A binder to this site on barstar, the barnase inhibitor, from Kribbella had to meet mixed chemistry. Hydrophobic side chains, which favor burial, lay among amides and carboxylates, which need polar partners once water is displaced. The structures, contacts and binding changes described here were all predicted computationally, and none was confirmed by measurement.

Target sequence: MSYELVFWQQSASQTLDPESIYQELMDERGSVPGLNDIPVDAFLDALVASFPGASREANGASEWLTWVSPTQRAGLEVTWSRHHLRADCRGMSGDNMNRIVNVAIGLGCPLYDPQVGERFAFDGH

Starting minibinder, 67 residues: DEYQRRLERLQRIYEYIKQYPPDSPEYQEAAAQFRREQRALREAARADPDASSEIRLEVSQLGLKLQ

Each candidate was made from, and compared with, the best design up to that point, called the parent sequence. All mutations were in the binder.

The first candidate had alanine in place of Leu57, a helix 3 residue that rested against target Ile105. It was predicted to be a large regression from the parent sequence. No reliable bound arrangement emerged, so there were no new contacts to inspect. A methyl group was probably too small to cover the hydrophobic surface that leucine had reached.

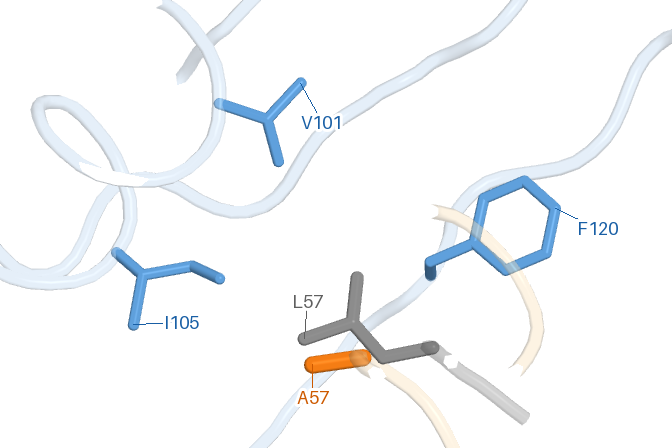
Alanine in place of Leu57, with the old side chain gray, the new one orange, and target Val101, Ile105 and Phe120 blue. Throughout, dashed lines are the polar contacts of just the one model drawn; the discussion ignores those that don't recur across predictions.

Next came phenylalanine in place of Ile55, a helix 3 residue with no consistent target contact. The modelled grip on the target tightened, and Phe55 joined the parent sequence. The ring had no regular partner on the target either, so any benefit may have come indirectly, through the binder's own packing.

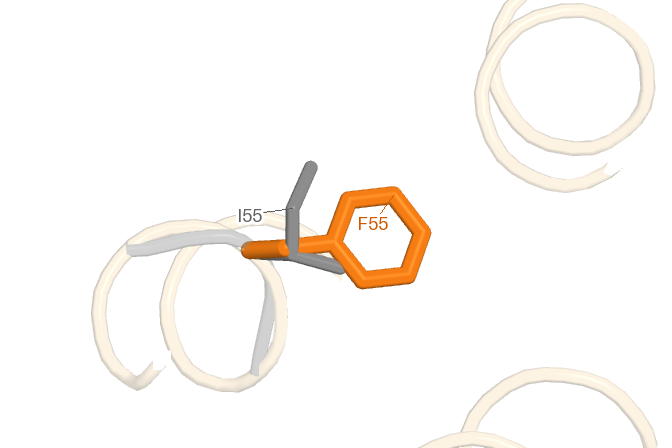
Phenylalanine in place of Ile55, with no target residue near enough to draw.

The third candidate combined asparagine in place of Ser53, tyrosine in place of Gln61 and alanine in place of Leu64, all in helix 3. Ser53 had touched target Phe122, Gln61 had hydrogen bonded to target Asn98 and Asn102, and Leu64 had lain against target Tyr3, Met97 and Asn98. As a result of these mutations, much predicted affinity was lost. The binder could no longer be placed with confidence. Losing glutamine's amide or leucine's bulk were plausible causes, but the mutations were not separated here.

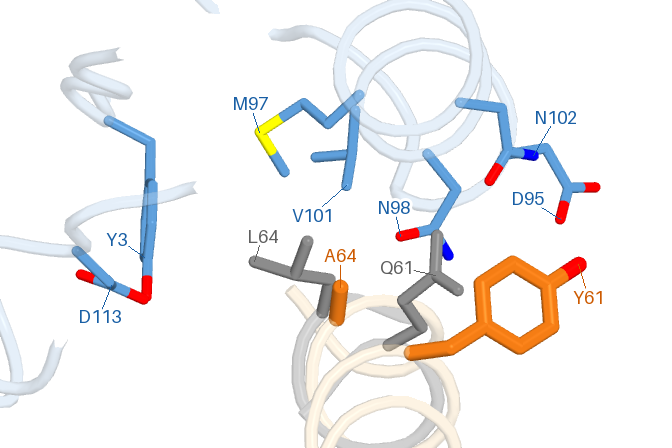
Tyrosine in place of Gln61 and alanine in place of Leu64, laid onto the parent's pose beside target Tyr3, Met97, Asn98 and Asn102.

Another combination put leucine in place of Arg42 and asparagine in place of Arg46 in helix 2, with isoleucine in place of Ser60 in helix 3. The old residues had contacted the target around Val116, Glu118 and Phe120, respectively. The computed verdict was that binding worsened greatly. No dependable complex was found, and no single mutation could be blamed.

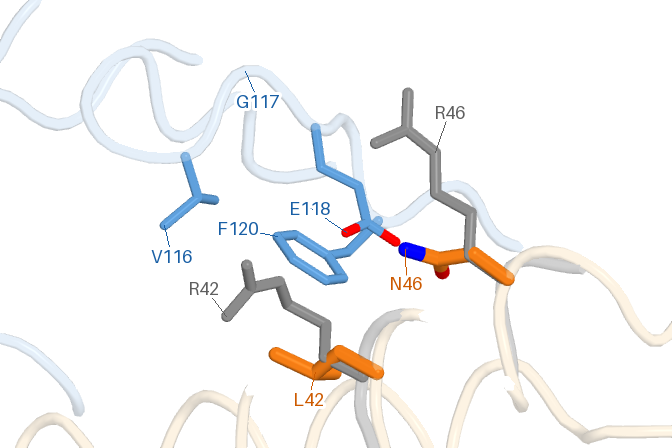
Asparagine in place of Arg46 and leucine in place of Arg42, laid onto the parent's pose beside target Val116, Gly117, Glu118 and Phe120.

Tryptophan in place of Arg42 changed only the helix 2 residue that leaned on target Val116. If it was introduced, the prediction ran, binding would weaken. The indole lay against target Glu118 and Phe120 instead, and such a large, rigid ring may have fitted this spot awkwardly.

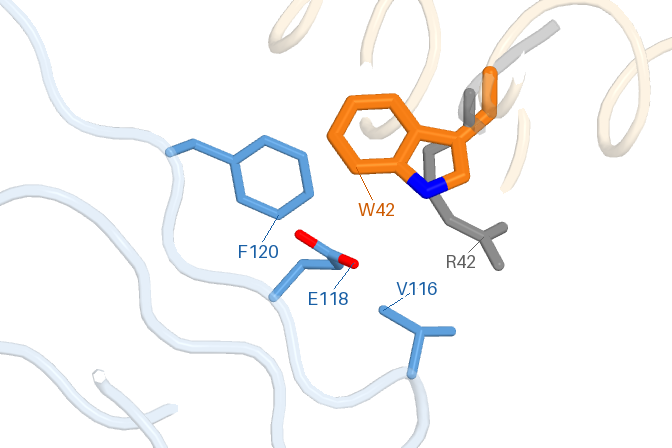
Tryptophan in place of Arg42, with target Val116, Glu118 and Phe120.

Histidine in place of the binder's own Tyr3 altered a helix 1 position without any lasting target contact. This seemed to help predicted binding, and His3 was carried forward alongside Phe55. The histidine also stayed out of the interface, so contacts did not explain the gain.

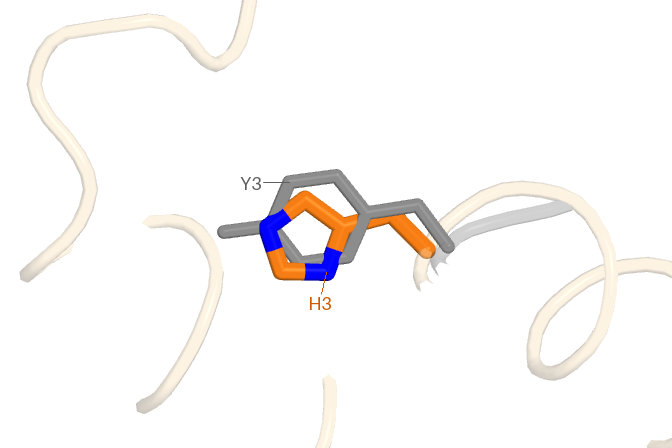
Histidine in place of binder Tyr3, with no target residue close enough to show.

The seventh candidate had glycine in place of Ala30 in helix 2, plus alanine in place of Glu58 and histidine in place of Ser60 in helix 3. Only Ser60 had consistently touched the target, at Phe120. The set was a predicted improvement on the parent sequence, and all three mutations were kept.

His60 hydrogen bonded to target Asp113 and nestled against that residue, Val116 and Phe120. Meanwhile, binder Arg42 drew away from target Val116, Arg46 lost a hydrogen bond to the target's Gly117 backbone, and Leu64 left target Met97. An imidazole can donate a hydrogen bond while covering nonpolar surface, which made His60 a plausible contributor, although its effect was not isolated.

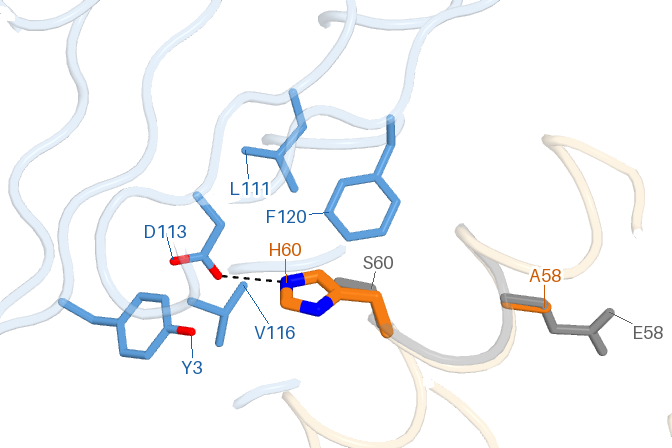
Histidine in place of Ser60 and alanine in place of Glu58, with target Tyr3, Leu111, Asp113, Val116 and Phe120.

Phenylalanine in place of Leu57 enlarged the helix 3 side chain that now sat on target Ile105 and Phe120. This variant's predicted grip loosened. The ring kept both partners and also reached target Val101 and Phe122. However, binder Ser53 lost its hydrogen bond to the target's Ala121 backbone, Arg56 lost its salt bridge to target Glu118, and Glu54 approached the similarly charged target Asp123. The extra bulk apparently cost more in neighboring polar interactions than it returned in burial.

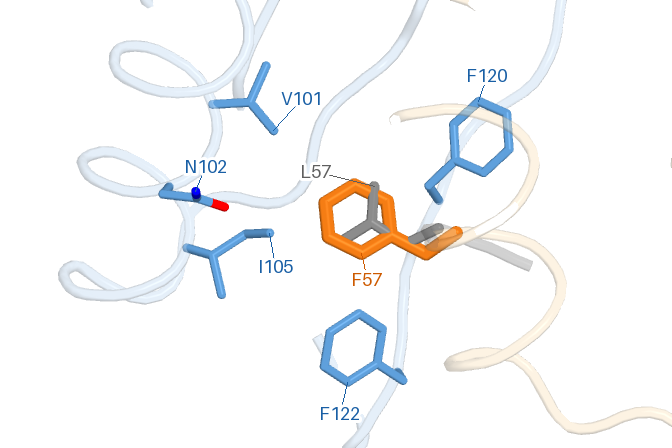
Phenylalanine in place of Leu57, with target Val101, Asn102, Ile105, Phe120 and Phe122.

Glutamine in place of Arg42 removed a helix 2 charge that by then only grazed target Val116 and Glu118. Predicted affinity was neither appreciably gained nor lost, and the parent sequence stood. Glutamine merely brushed target Phe120, suggesting that the position contributed little in this background.

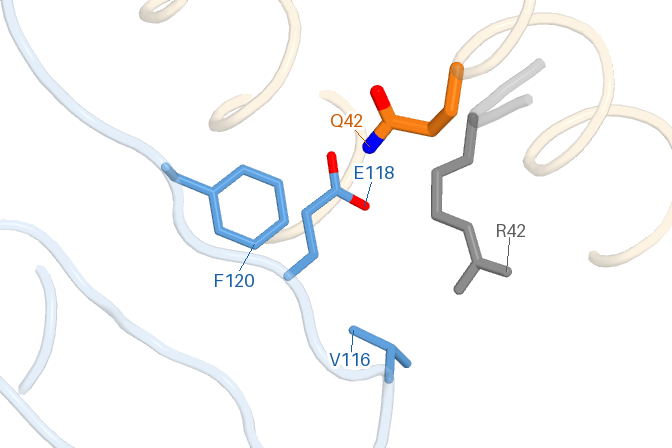
Glutamine in place of Arg42, with target Val116, Glu118 and Phe120.

Asparagine in place of Ser53 was then tried alone. This helix 3 serine had bonded to the backbone of target Ala121 and touched Phe122. The computed verdict was steady binding, so serine stayed. Asparagine preserved the hydrogen bond and settled against Ala121 rather than Phe122, so one small polar residue seemed able to stand in for another.

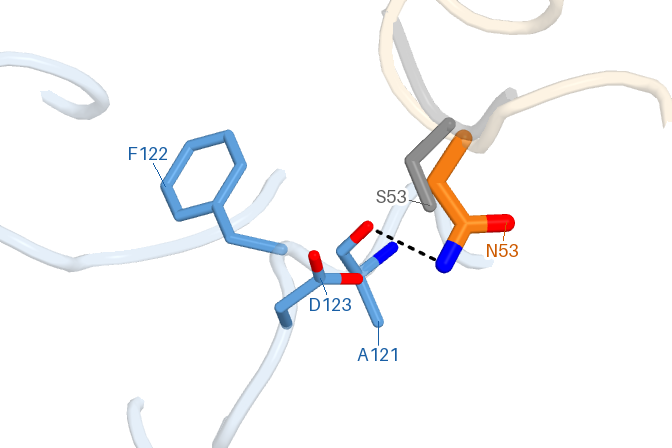
Asparagine in place of Ser53, with target Ala121, Phe122 and Asp123.

Tyrosine in place of Arg56 changed a helix 3 residue that formed a salt bridge with target Glu118. With this mutation introduced, binding was expected to weaken. Tyrosine hydrogen bonded to the same glutamate and touched target Phe120, but a neutral hydroxyl and added ring contact probably could not repay the lost charge pairing.

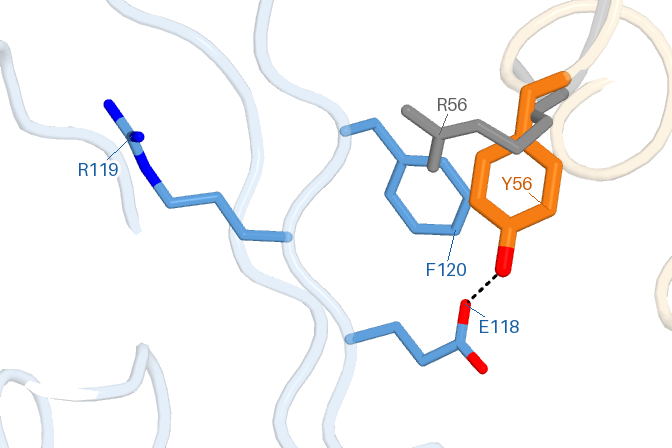
Tyrosine in place of Arg56, with target Glu118, Arg119 and Phe120.

Asparagine in place of Arg46 changed the helix 2 arginine that lay along target Glu118 and also formed a salt bridge with it. This seemed not to matter for predicted binding, and the mutation was not kept. Asparagine hydrogen bonded to the glutamate, so a neutral partner apparently sufficed here, in contrast to the result at binder position 56.

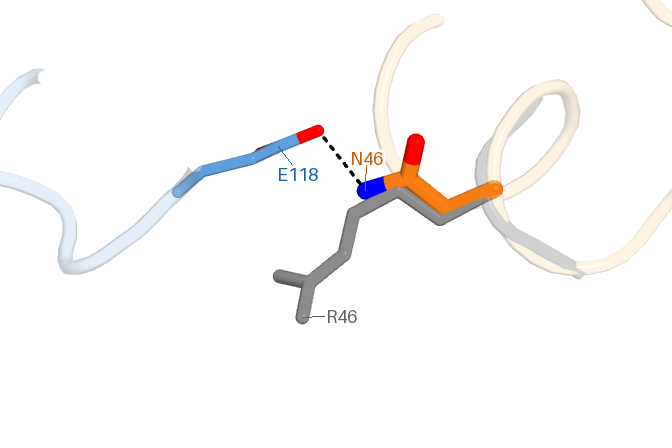
Asparagine in place of Arg46, with target Glu118.

Methionine in place of Arg42 returned to the helix 2 residue skimming target Val116 and Glu118. The prediction showed essentially no change from the parent sequence, which was retained. Methionine made only glancing contact with target Glu118 and Phe120, while binder Arg56 gained contact with that phenylalanine. Like glutamine, it may have been flexible enough to fit without disturbing much.

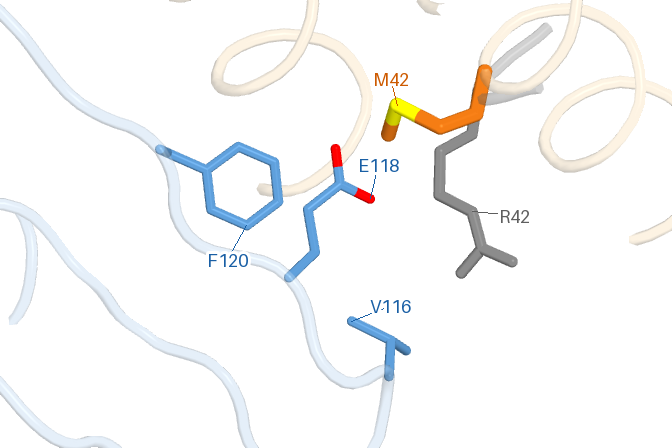
Methionine in place of Arg42, with target Val116, Glu118 and Phe120.

Tryptophan in place of His60 enlarged the helix 3 ring that bonded to target Asp113 and touched Val116 and Phe120. The modelled grip neither tightened nor loosened noticeably, and histidine stayed. The indole kept the Asp113 hydrogen bond and the Phe120 contact, and reached target Leu5, Val101 and Leu111. Binder Arg46 gained hydrogen bonds to the target backbone at Val116 and Gly117, and Arg56 met target Phe120, but Leu64 left target Tyr3. The preserved bond to aspartate may have mattered more than the wider footprint.

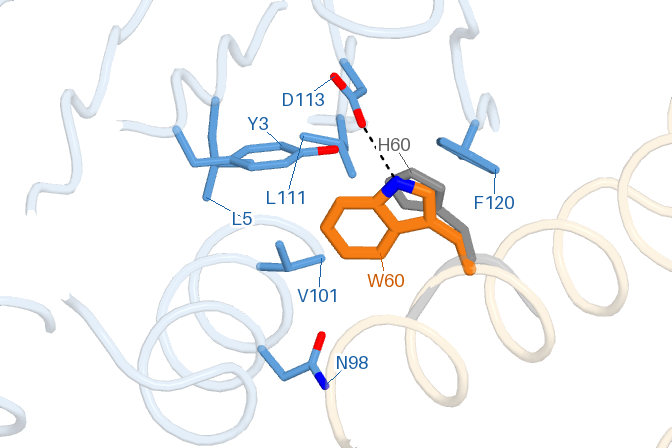
Tryptophan in place of His60, with target Leu5, Val101, Leu111, Asp113 and Phe120.

Lysine in place of His60 set a flexible cation where the ring had met target Asp113, Val116 and Phe120. As a result, little predicted affinity was gained or lost, and the parent sequence remained. Lysine formed a salt bridge with target Asp113, hydrogen bonded to target Tyr3, and lay against Leu111 and Phe120. Binder Arg42 regained target Val116 and Arg46 its bond to target Gly117, while Ser53 lost its backbone partner and Leu57 left target Phe120. These changes may have cancelled out, with the aspartate still supplied with a donor.

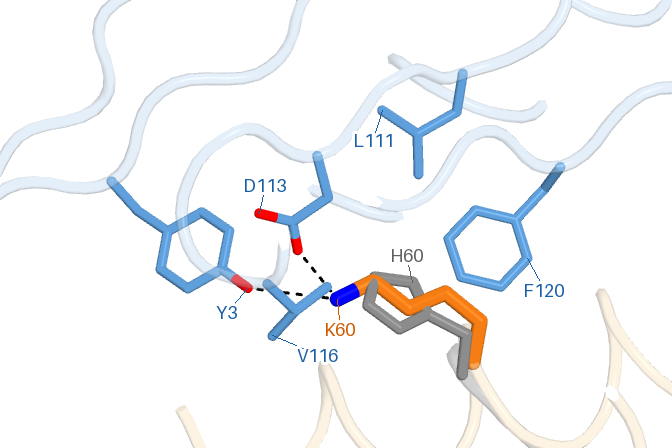
Lysine in place of His60, with target Tyr3, Leu111, Asp113, Val116 and Phe120.

Phenylalanine in place of Ser53 removed the helix 3 hydroxyl that bonded to target Ala121, beside Phe122. The predicted verdict was again steady binding, and the mutation was not adopted. The ring spread over target Phe120, Ala121 and Phe122, while binder Arg56 took up a hydrogen bond to the Ala121 backbone. Binder Arg42 and Arg46 also recovered their contacts with target Val116 and Gly117, respectively. Together these gains probably compensated for the missing hydroxyl.

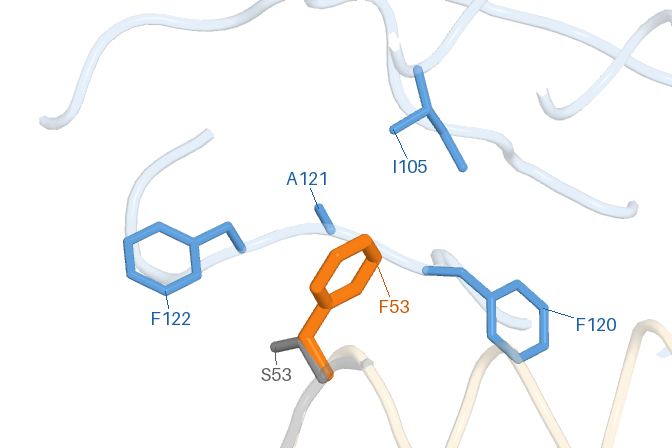
Phenylalanine in place of Ser53, with target Ile105, Phe120, Ala121 and Phe122.

Methionine in place of Gln61 put a similarly sized nonpolar side chain where the helix 3 amide had hydrogen bonded to target Asn98 and Asn102. If it was introduced, binding was predicted to weaken. Methionine retained the bond from its own backbone to Asn98 and touched that residue and target Val101, which binder Leu57 now reached too. The side-chain hydrogen bonds were gone, however, and leaving those asparagines without their polar partner was the likely cost.

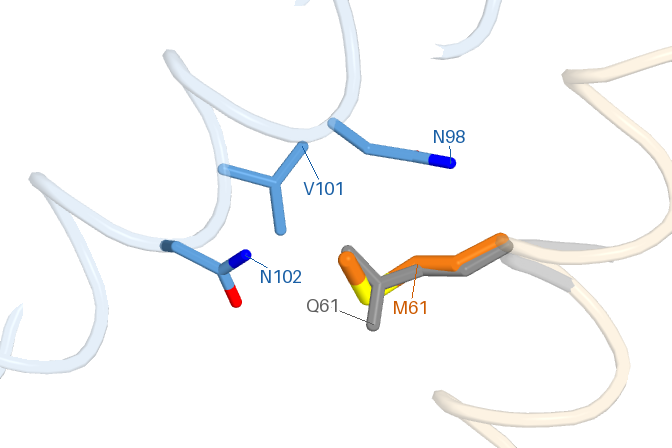
Methionine in place of Gln61, with target Asn98, Val101 and Asn102.

The best design overall was therefore the seventh candidate, carrying His3, Gly30, Phe55, Ala58 and His60. It was predicted to bind far better than the starting design, and its interface was modelled with confidence.

Final sequence: DEHQRRLERLQRIYEYIKQYPPDSPEYQEGAAQFRREQRALREAARADPDASSEFRLAVHQLGLKLQ

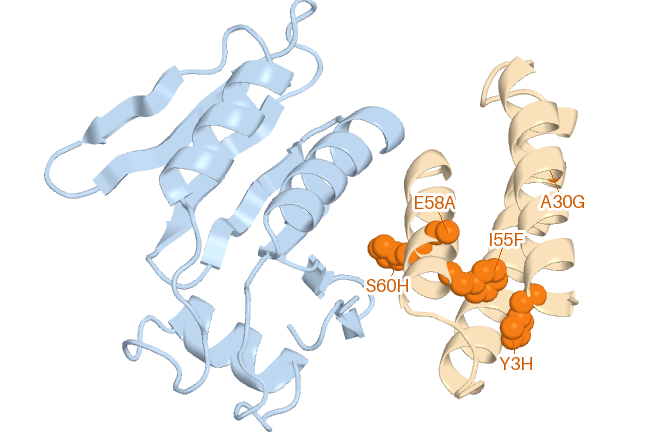
The whole final complex, with the target pale blue, the binder pale orange, and side chains that differ from the start as orange spheres.

The predictions favored an interface carried mainly by binder helix 3. They preferred a medium-sized hydrophobic residue, leucine, at position 57 against target Ile105 and Phe120, an amide at 61 for target Asn98 and Asn102, and a positive charge at 56 for target Glu118. At position 60, histidine, tryptophan and lysine did about equally well, each offering target Asp113 a donor while touching Phe120. Binder Leu64 and Gln67 beside target Tyr3, and Lys65 paired with target Asp95, completed the interface, though none was tested alone.

Binder position 53 accepted polar or aromatic residues, 46 accepted asparagine, and 42 accepted flexible side chains. Phe55 and His3 were favored despite lacking steady target contacts. The changes to avoid, according to the predictions, were shrinking or enlarging Leu57, placing tryptophan at 42, and trading the polar interactions of Arg56 or Gln61 for more hydrophobic contact.